A binder for the nucleotidyltransferase domain-containing protein from Fretibacterium faced a mixed surface, where aliphatic and aromatic patches lay beside carboxylates and arginines. Covering a nonpolar patch is usually favorable, but burying a charge costs hydration that a polar partner must repay.

Target sequence: MKAQVLEQDAEHTLQEAFKRLPFLEPVVKDTLEAFVRRLREVEGENLLRVVLFGSMARGDSDEESDTDVFVLLREGELSEKRELIVNLAYDASYGAERYVLLSPFVETESDLKRLVKGFPRWNLEPVFEEIREDGIPLFEQGIFIKERI

Starting minibinder, 92 residues: RLNKREFLIHFFSKRIKRYIRFLIKKFPDNPSIIEKLKTFLKVDFEKFDKFEFKNVFRKFFLFFSKRAKNDSDLKSILILFYLQFLKFFKSI

Structure prediction before any mutation:
């Protein structure tokens, strides 16, 4: 029951996110959709969450605003994964005639577990605070996602 | 437009500025500290070389660590910020 509900939530998450974001320009939505699709292709089951946050999620963006996106992976060497995800964001950002700059913040579940254990006040980190306050999930899978960020 | 190194620096500069904005909120009644932080917000980190990153951030962390001695939340944020800086610094 719970596994089926989580899978259904993941399948509907992008559509539900865009319903909550009527102020988002179509080109931004298209860029996010393409980025999420590419992330799923490259990382598969290793991709746990993609979360829009920042001014685009709040609706107070301007022409110079980046599109802030949190990407959570299950595992991997973080510097290698950051380089990979930054490259995917770079490709998506410059893929259209109108430039949509994606700003990826990348973490792994394994590194977050170490951070949480080593720094009890990790939740004061500004990016994680913004994600908690303003974040709109674009993609989710896996059980851990519900218990942490 | 941006090469991939410049793209990486751009993303890190945004994270720096988020930390700075958080720090400004922690010192609402200290205009001297707020002015230093506002100056830091105006820095164009995309033009920094590796030596400039090292020197500027060494001075920044030294200044704020002295002022965080009795504030455990501020200490924690500064440690988190410093760890993110180190990861970035290794990547450039």
């Amino acid at each position: 029951m719970k596994a089926q509900v989580l899978e259904q939530d993941a399948e509907h998450t992008l559509q539900e996110a865009f319903k909550r974001l009527p102020f988002l320009e179509p080109v931004v939505k298209d860029t996010l959709e393409a980025f999420v699709r590419r992330l799923r292709e490259v990382e598969g089951e290793n991709l746990l969450r993609v979360v829009l946050f920042g001014s685009m999620a709040r609706g107070d963006s301007d022409e110079e605003s980046d599109t802030d996106v949190f990407v959570l992976l299950r595992e991997g060497e973080l510097s290698e994964k950051r380089e990979l995800i930054v490259n995917l964001a770079y490709d998506a950002s410059y893929g259209a005639e109108r430039y949509v700059l994606l700003s990826p913040f990348v973490e792994t579940e394994s590194d977050l577990k170490r951070l949480v254990k080593g720094f009890p006040r990790w939740n004061l980190e500004p990016v994680f605070e913004e994600i908690r306050e303003d974040g709109i999930p674009l993609f989710e899978q896996g059980i851990f996602i519900k218990e942490r960020i | 437009r941006l090469n991939k190194r410049e793209f990486l620096i751009h993303f890190f500069s945004k994270r720096i500025k988020r930390y700075i904005r958080f720090l400004i909120k922690k010192f609402p009644d200290n205009p001297s500290i707020i002015e230093k932080l506002k100056t830091f917000l105006k820095v164009d980190f995309e033009k920094f070389d590796k030596f400039e990153f090292k020197n500027v951030f060494r001075k920044f962390f030294l200044f704020f660590s002295k002022r965080a001695k009795n504030d455990s939340d501020l200490k924690s944020i500064l440690i988190l910020f410093y760890l993110q800086f180190l990861k970035f610094f290794k990547s450039i």

All structures and effects here came from comparing computed models of the interface, not from measurement.

The starting design, the first running best, used mainly helices 1 and 4. On helix 1, Phe7 and Phe11 covered the patch around target Val86, while Lys14, Arg15 and Arg18 paired with carboxylates. Helix 4 lay against target Phe119, Arg121, Leu124 and Glu125.

The first mutant, L80Q/L83K, was predicted to bind worse. These helix 4 leucines had rested on target Glu125 and Phe119, respectively. Polar replacements may have spoiled that packing, but the mutant could not be placed reliably.

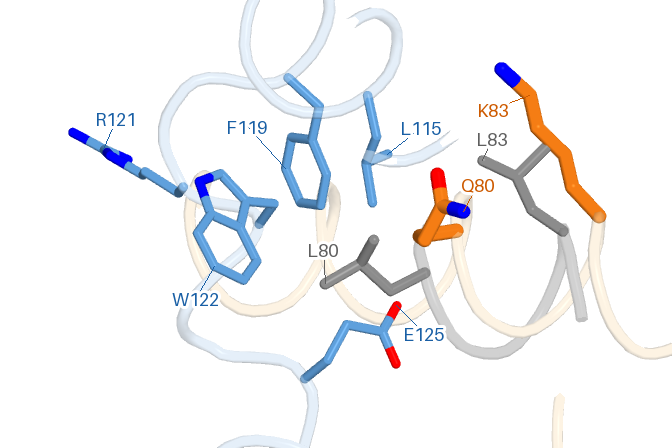
L80Q/L83K near target Phe119 and Glu125, with old side chains gray, new ones orange and target residues blue. Dashes in these pictures mark polar contacts in a single prediction; only those that persist from model to model count as bonds in the text.

K14H left predicted binding about the same and was not kept. Binder Lys14 had formed salt bridges with target Asp66 and Asp68. Histidine still touched both and hydrogen-bonded to Asp68, apparently a fair substitute for the ion pairs.

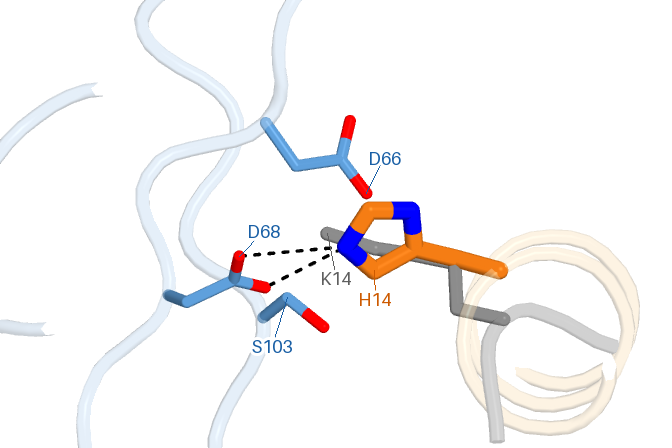
K14H with target Asp66, Asp68 and Ser103.

F7P/F11H/L80Y was predicted to bind far worse and gave no dependable structure. Binder Phe7 had contacted target Val86, Ala89, Tyr90 and Leu101, and Phe11 had covered the neighboring strand. Lost nonpolar surface and a helix-breaking proline were plausible causes, though inseparable from the change at position 80.

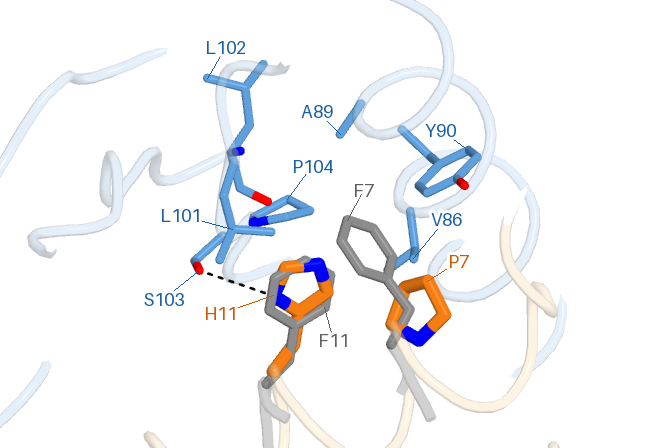
F7P and F11H with target Val86, Tyr90, Leu101 and Pro104.

Predicted binding was also far worse for F7I/R15N/Y19N. Besides the ring at position 7, it removed two helix 1 partners of target Glu125, a salt-bridging arginine and a hydrogen-bonding tyrosine. Asparagines may have been too short to substitute, although the new contacts were uncertain.

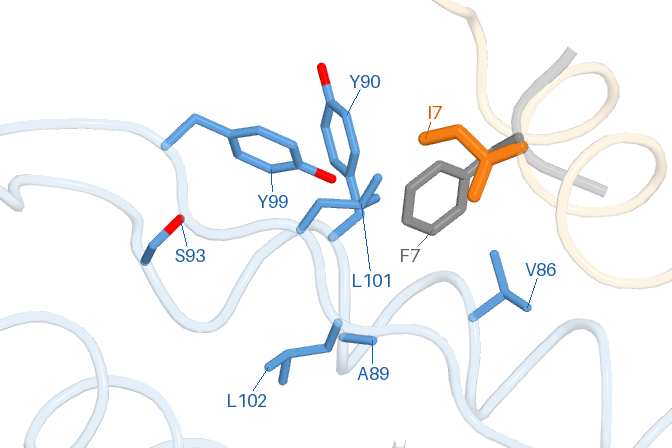
F7I with target Val86, Ala89, Tyr90 and Leu101.

N3L/I79T/K87R was predicted to bind worse. Binder Asn3 had only grazed target Tyr90, while Ile79 had leaned on target Phe119. Threonine offered less nonpolar surface, and Arg87 preserved a positive charge at a position near target Arg82. Without a trustworthy complex, the cause stayed open.

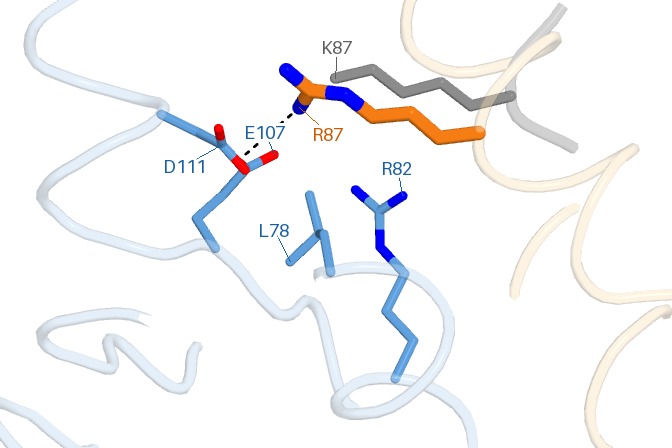
K87R with target Leu78, Arg82, Glu107 and Asp111.

With L2I/Y19F/I79A, predicted binding was worse and the placement unclear. Binder Leu2 had hydrogen-bonded to target Tyr90 and Tyr94 through its backbone, which isoleucine could also do. Likelier costs were the hydroxyl that had reached target Glu125 and the bulk that had covered target Phe119.

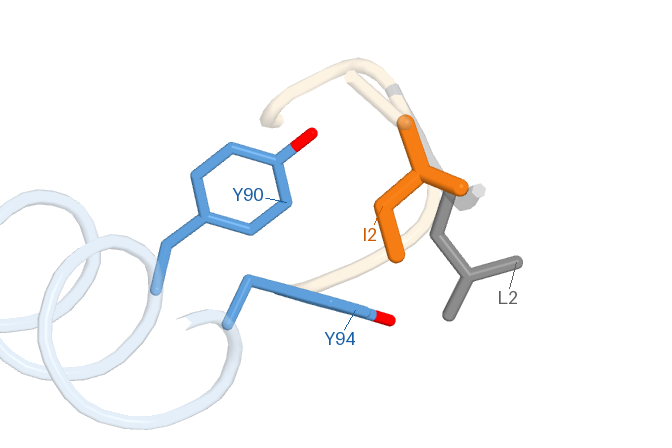
L2I with target Tyr90 and Tyr94.

F7W/R18Q/D73N was predicted to bind far worse, with no settled arrangement. It neutralized binder Arg18, which had paired with target Asp68 and Glu130, and binder Asp73, which had paired with target Arg121. Tryptophan may also have been too large for the Phe7 site.

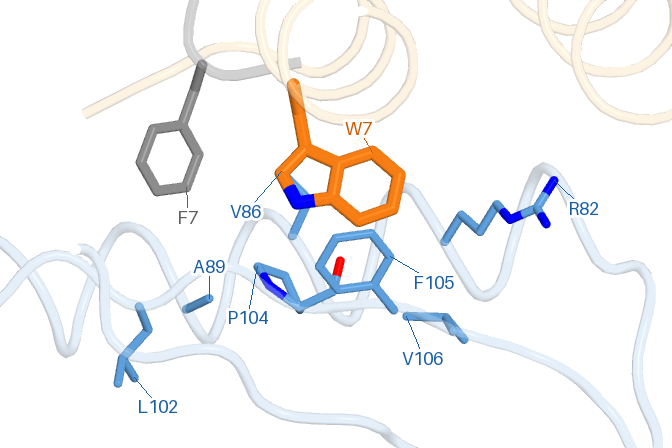
F7W laid onto the earlier design's pose, with target Val86, Ala89 and Pro104.

F11E/D73Y was predicted to bind better and became the running best. Binder Glu11 gave up packing on target Val86, Leu102 and Pro104 but hydrogen-bonded to Ser103, despite the nearby negative charge of Asp66. On helix 4, Tyr73 traded the salt bridge with target Arg121 for packing on Phe119 and Leu124 and a hydrogen bond to the Asn123 backbone. A ring plausibly suited those nonpolar neighbors, but neither mutation was tested alone.

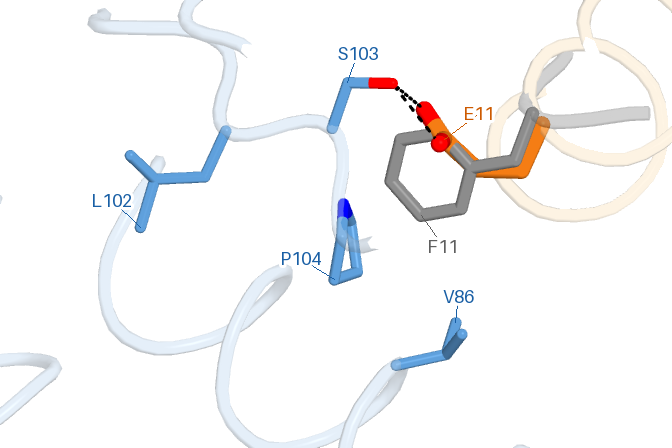
F11E with target Val86, Leu102, Ser103 and Pro104.

Added to that design, K4M/Q84D was predicted to bind worse. The binder shifted, and Met4 lay against target Arg82, Glu83 and Val86, whereas Lys4 had held Tyr90. Binder Gln84 had scarcely reached target Arg82, and Asp84 now sat near target Glu125, a possible repulsion.

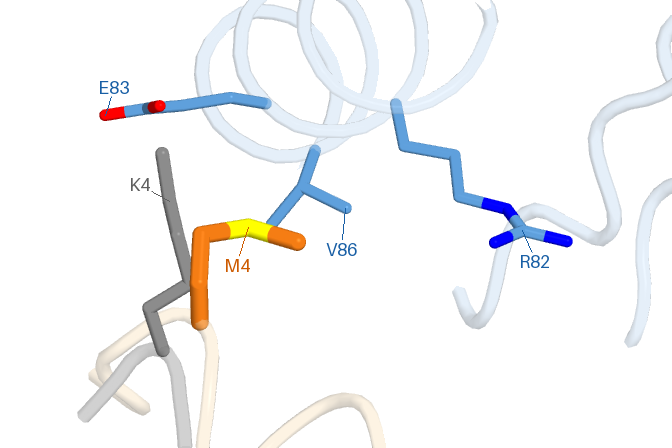
K4M with target Arg82, Glu83 and Val86, the old binder laid onto the new pose.

R1H/L2M/R15M made predicted binding far worse and left the geometry unresolved. The binder's first two residues had engaged target Tyr94, with Arg1 also on Tyr99. Binder Arg15 had bridged target Glu107 and Glu125, and methionine's inability to partner carboxylates may have mattered.

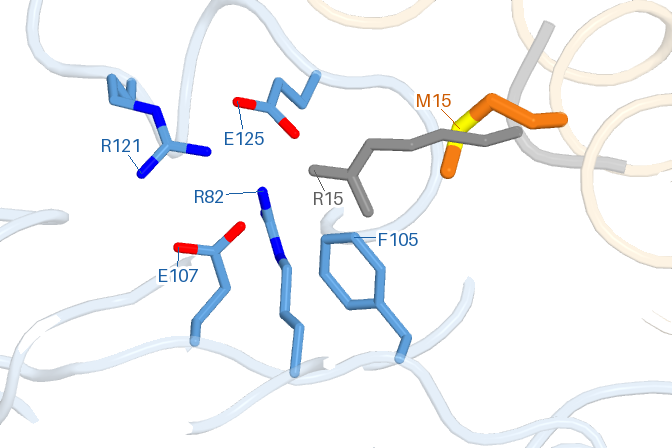
R15M with target Phe105, Glu107 and Glu125.

L2S/K25E/L80V, too, was predicted to bind far worse. It reversed the charge of binder Lys25, which had paired with target Glu129, and shortened Leu80, which had lain on target Arg121 and Leu124. Either could have hurt, but no credible complex emerged to separate them from L2S.

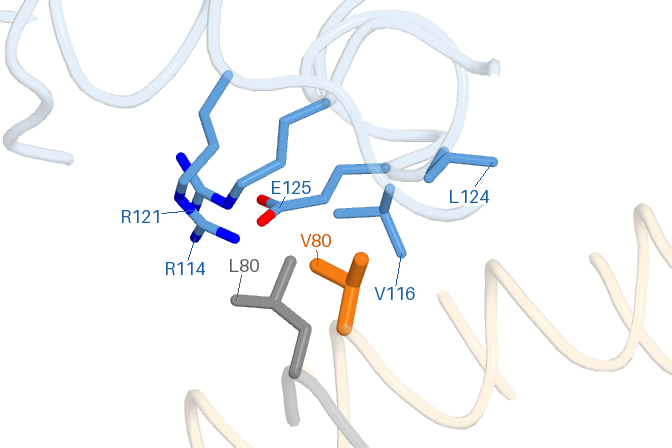
L80V with target Arg121, Leu124 and Glu125.

R15Y was predicted to bind about as well as the running best and was set aside. Tyrosine kept the contact with target Phe105 and replaced the salt bridges with a hydrogen bond to Glu125. Removing a positive charge near target Arg82 and Arg121 may have offset the loss.

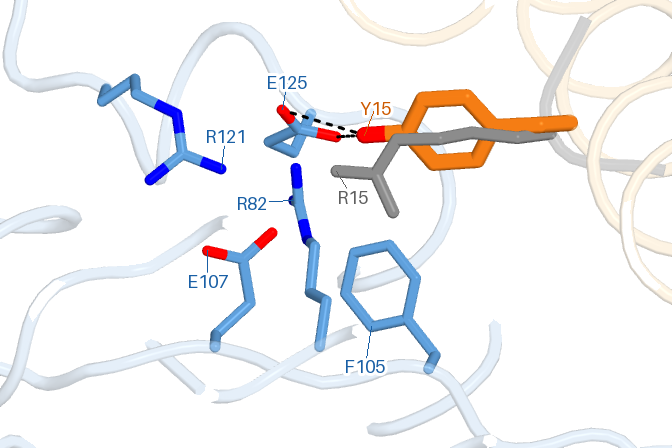
R15Y with target Arg82, Phe105, Arg121 and Glu125.

For R1H/F7Y/K87Y the prediction was better binding, and all three mutations were carried forward. Binder Tyr7 stayed on target Val86, Tyr90 and Leu101 and added a hydrogen bond to the Leu102 backbone. His1 touched the same target tyrosines as Arg1, while Tyr87 lost the lysine's contact with target Ser79 and found no lasting partner. The Tyr7 hydroxyl, meeting a backbone group beside a nonpolar patch, was an appealing explanation but was not isolated.

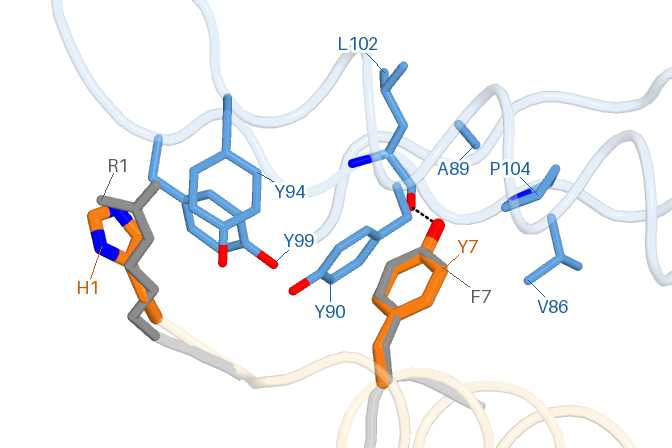
F7Y and R1H with target Val86, Tyr90, Tyr94, Tyr99 and Leu102.

N3T/Y73D was predicted to bind far worse and could not be positioned with confidence. Binder Asn3 had hardly touched the target, so suspicion fell on losing the Tyr73 ring from target Phe119 and Leu124. N3T could still have contributed.

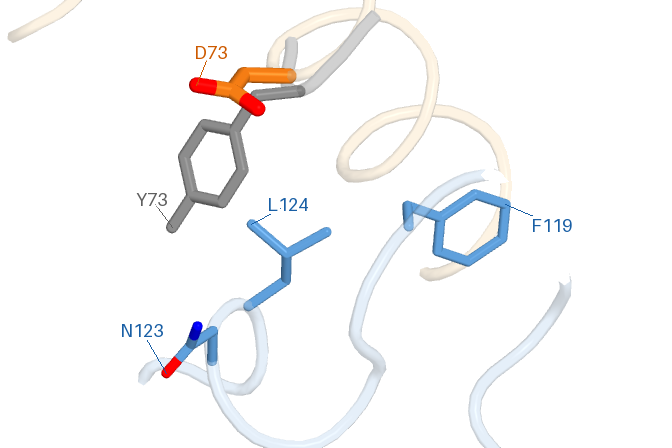
Y73D with target Phe119, Asn123 and Leu124.

K25W/L80E/Q84D was predicted to bind better and took over as the running best, with the binder in a shifted position. Trp25 exchanged the salt bridge to target Glu129 for packing on Val116 and Leu124. Position 80 left target Arg121 and Leu124, and binder Glu80 and Asp84 both formed salt bridges with target Arg82 and hydrogen bonds with Ser79, although Glu80 also approached the target acids Glu107 and Asp111. Asp84 had faced an acid in K4M/Q84D, so its value probably depended on how the helix sat.

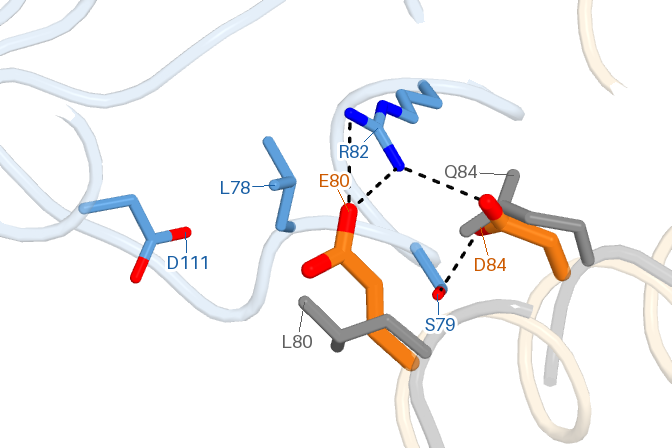
L80E and Q84D with target Ser79, Arg82 and Asp111, the old binder laid onto the new pose.

The single mutation I77R gave better predicted binding and was kept. Binder Ile77 had only brushed target Arg121, whereas arginine formed salt bridges with target Glu107 and Glu125. A long cationic side chain apparently put an underused helix 4 position within reach of these acids.

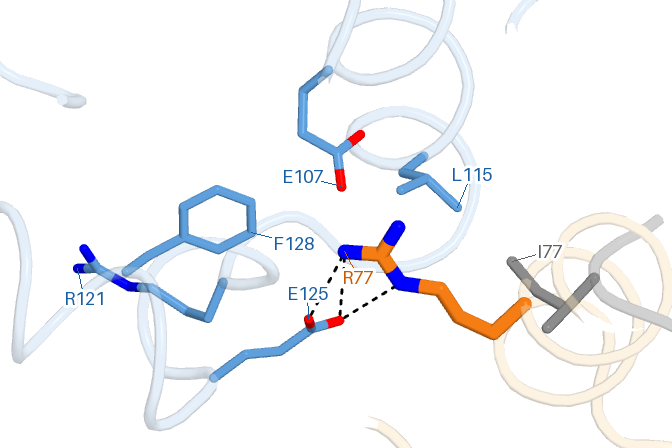
I77R with target Glu107, Arg121 and Glu125.

N3T/S91M was predicted to bind worse. Binder Thr3 remained as marginal to target Tyr90 as asparagine had been, Met91 made fuller contact than serine with target Glu83, and Tyr7 lost touch with target Ala89. These small changes did not clearly explain the result.

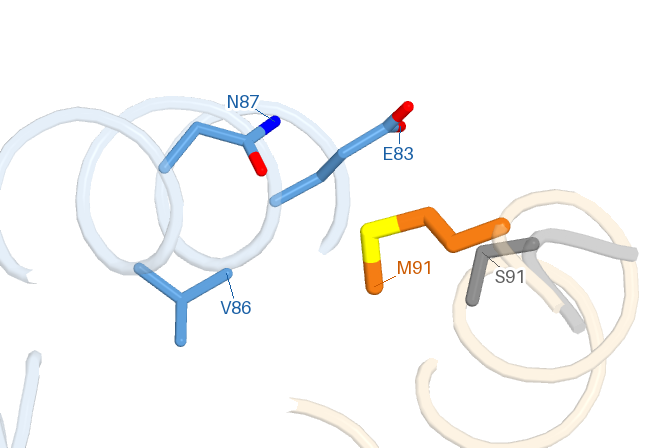
S91M with target Glu83, Val86 and Asn87.

Far worse binding was predicted for E11L/R77L/Y87K. Binder Leu11 gained packing on target Val86 and Pro104 but lost the Ser103 hydrogen bond. Lys87 formed a salt bridge with target Glu83, on which Tyr87 had come to rest. Leu77 made no persistent contact, and given the isolated effect of I77R, losing its salt bridges was probably part of the cost.

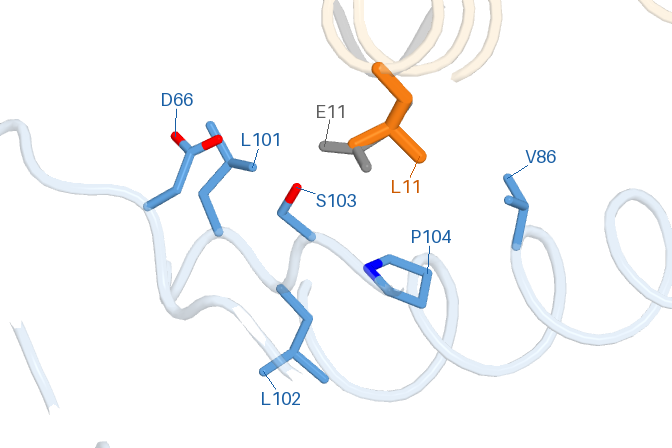
E11L with target Asp66, Val86, Ser103 and Pro104.

The best design overall was the I77R mutant, which carried R1H/F7Y/F11E/K25W/D73Y/I77R/L80E/Q84D/K87Y. It was predicted to bind far better than the start, with a confidently modelled interface.

Final sequence: HLNKREYLIHEFSKRIKRYIRFLIWKFPDNPSIIEKLKTFLKVDFEKFDKFEFKNVFRKFFLFFSKRAKNDSYLKSRLIEFYLDFLYFFKSI

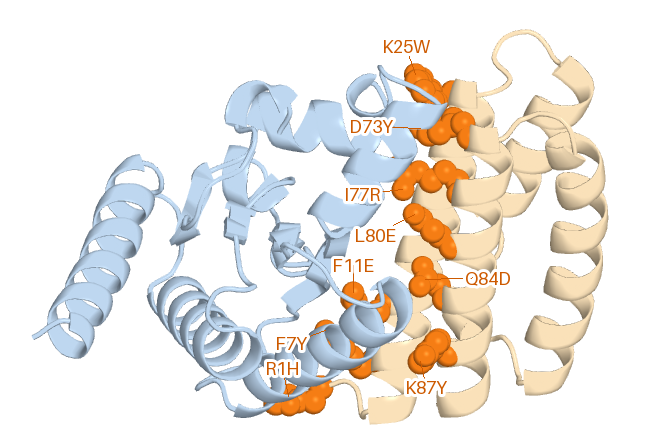
The final complex, with the target pale blue, the binder pale orange and side chains that differ from the start as orange spheres.

Taken together, the predictions favored aromatic rings on the target's nonpolar patches and matched charges between them. On helix 1, that meant Tyr7 against target Val86, Tyr90 and Leu101, Trp25 against Phe119 and Leu124, a hydrogen-bonding residue at position 11 for Ser103, and cations or hydrogen-bond donors at 10, 14 and 18 for Asp66 and Asp68. On helix 4, it meant Tyr73 against target Leu115, Phe119 and Trp122, acids at 80 and 84 toward the helix bearing Ser79 and Arg82, and Arg77 for Glu107 and Glu125. Only Arg77 had its benefit shown alone.

The predictions disfavored mutants that put proline, isoleucine or tryptophan at binder position 7, stripped nonpolar cover from target Phe119, or removed polar partners of target Glu107 and Glu125 without replacement. Those warnings all came from combined mutations, so each was a likely liability rather than an isolated cause.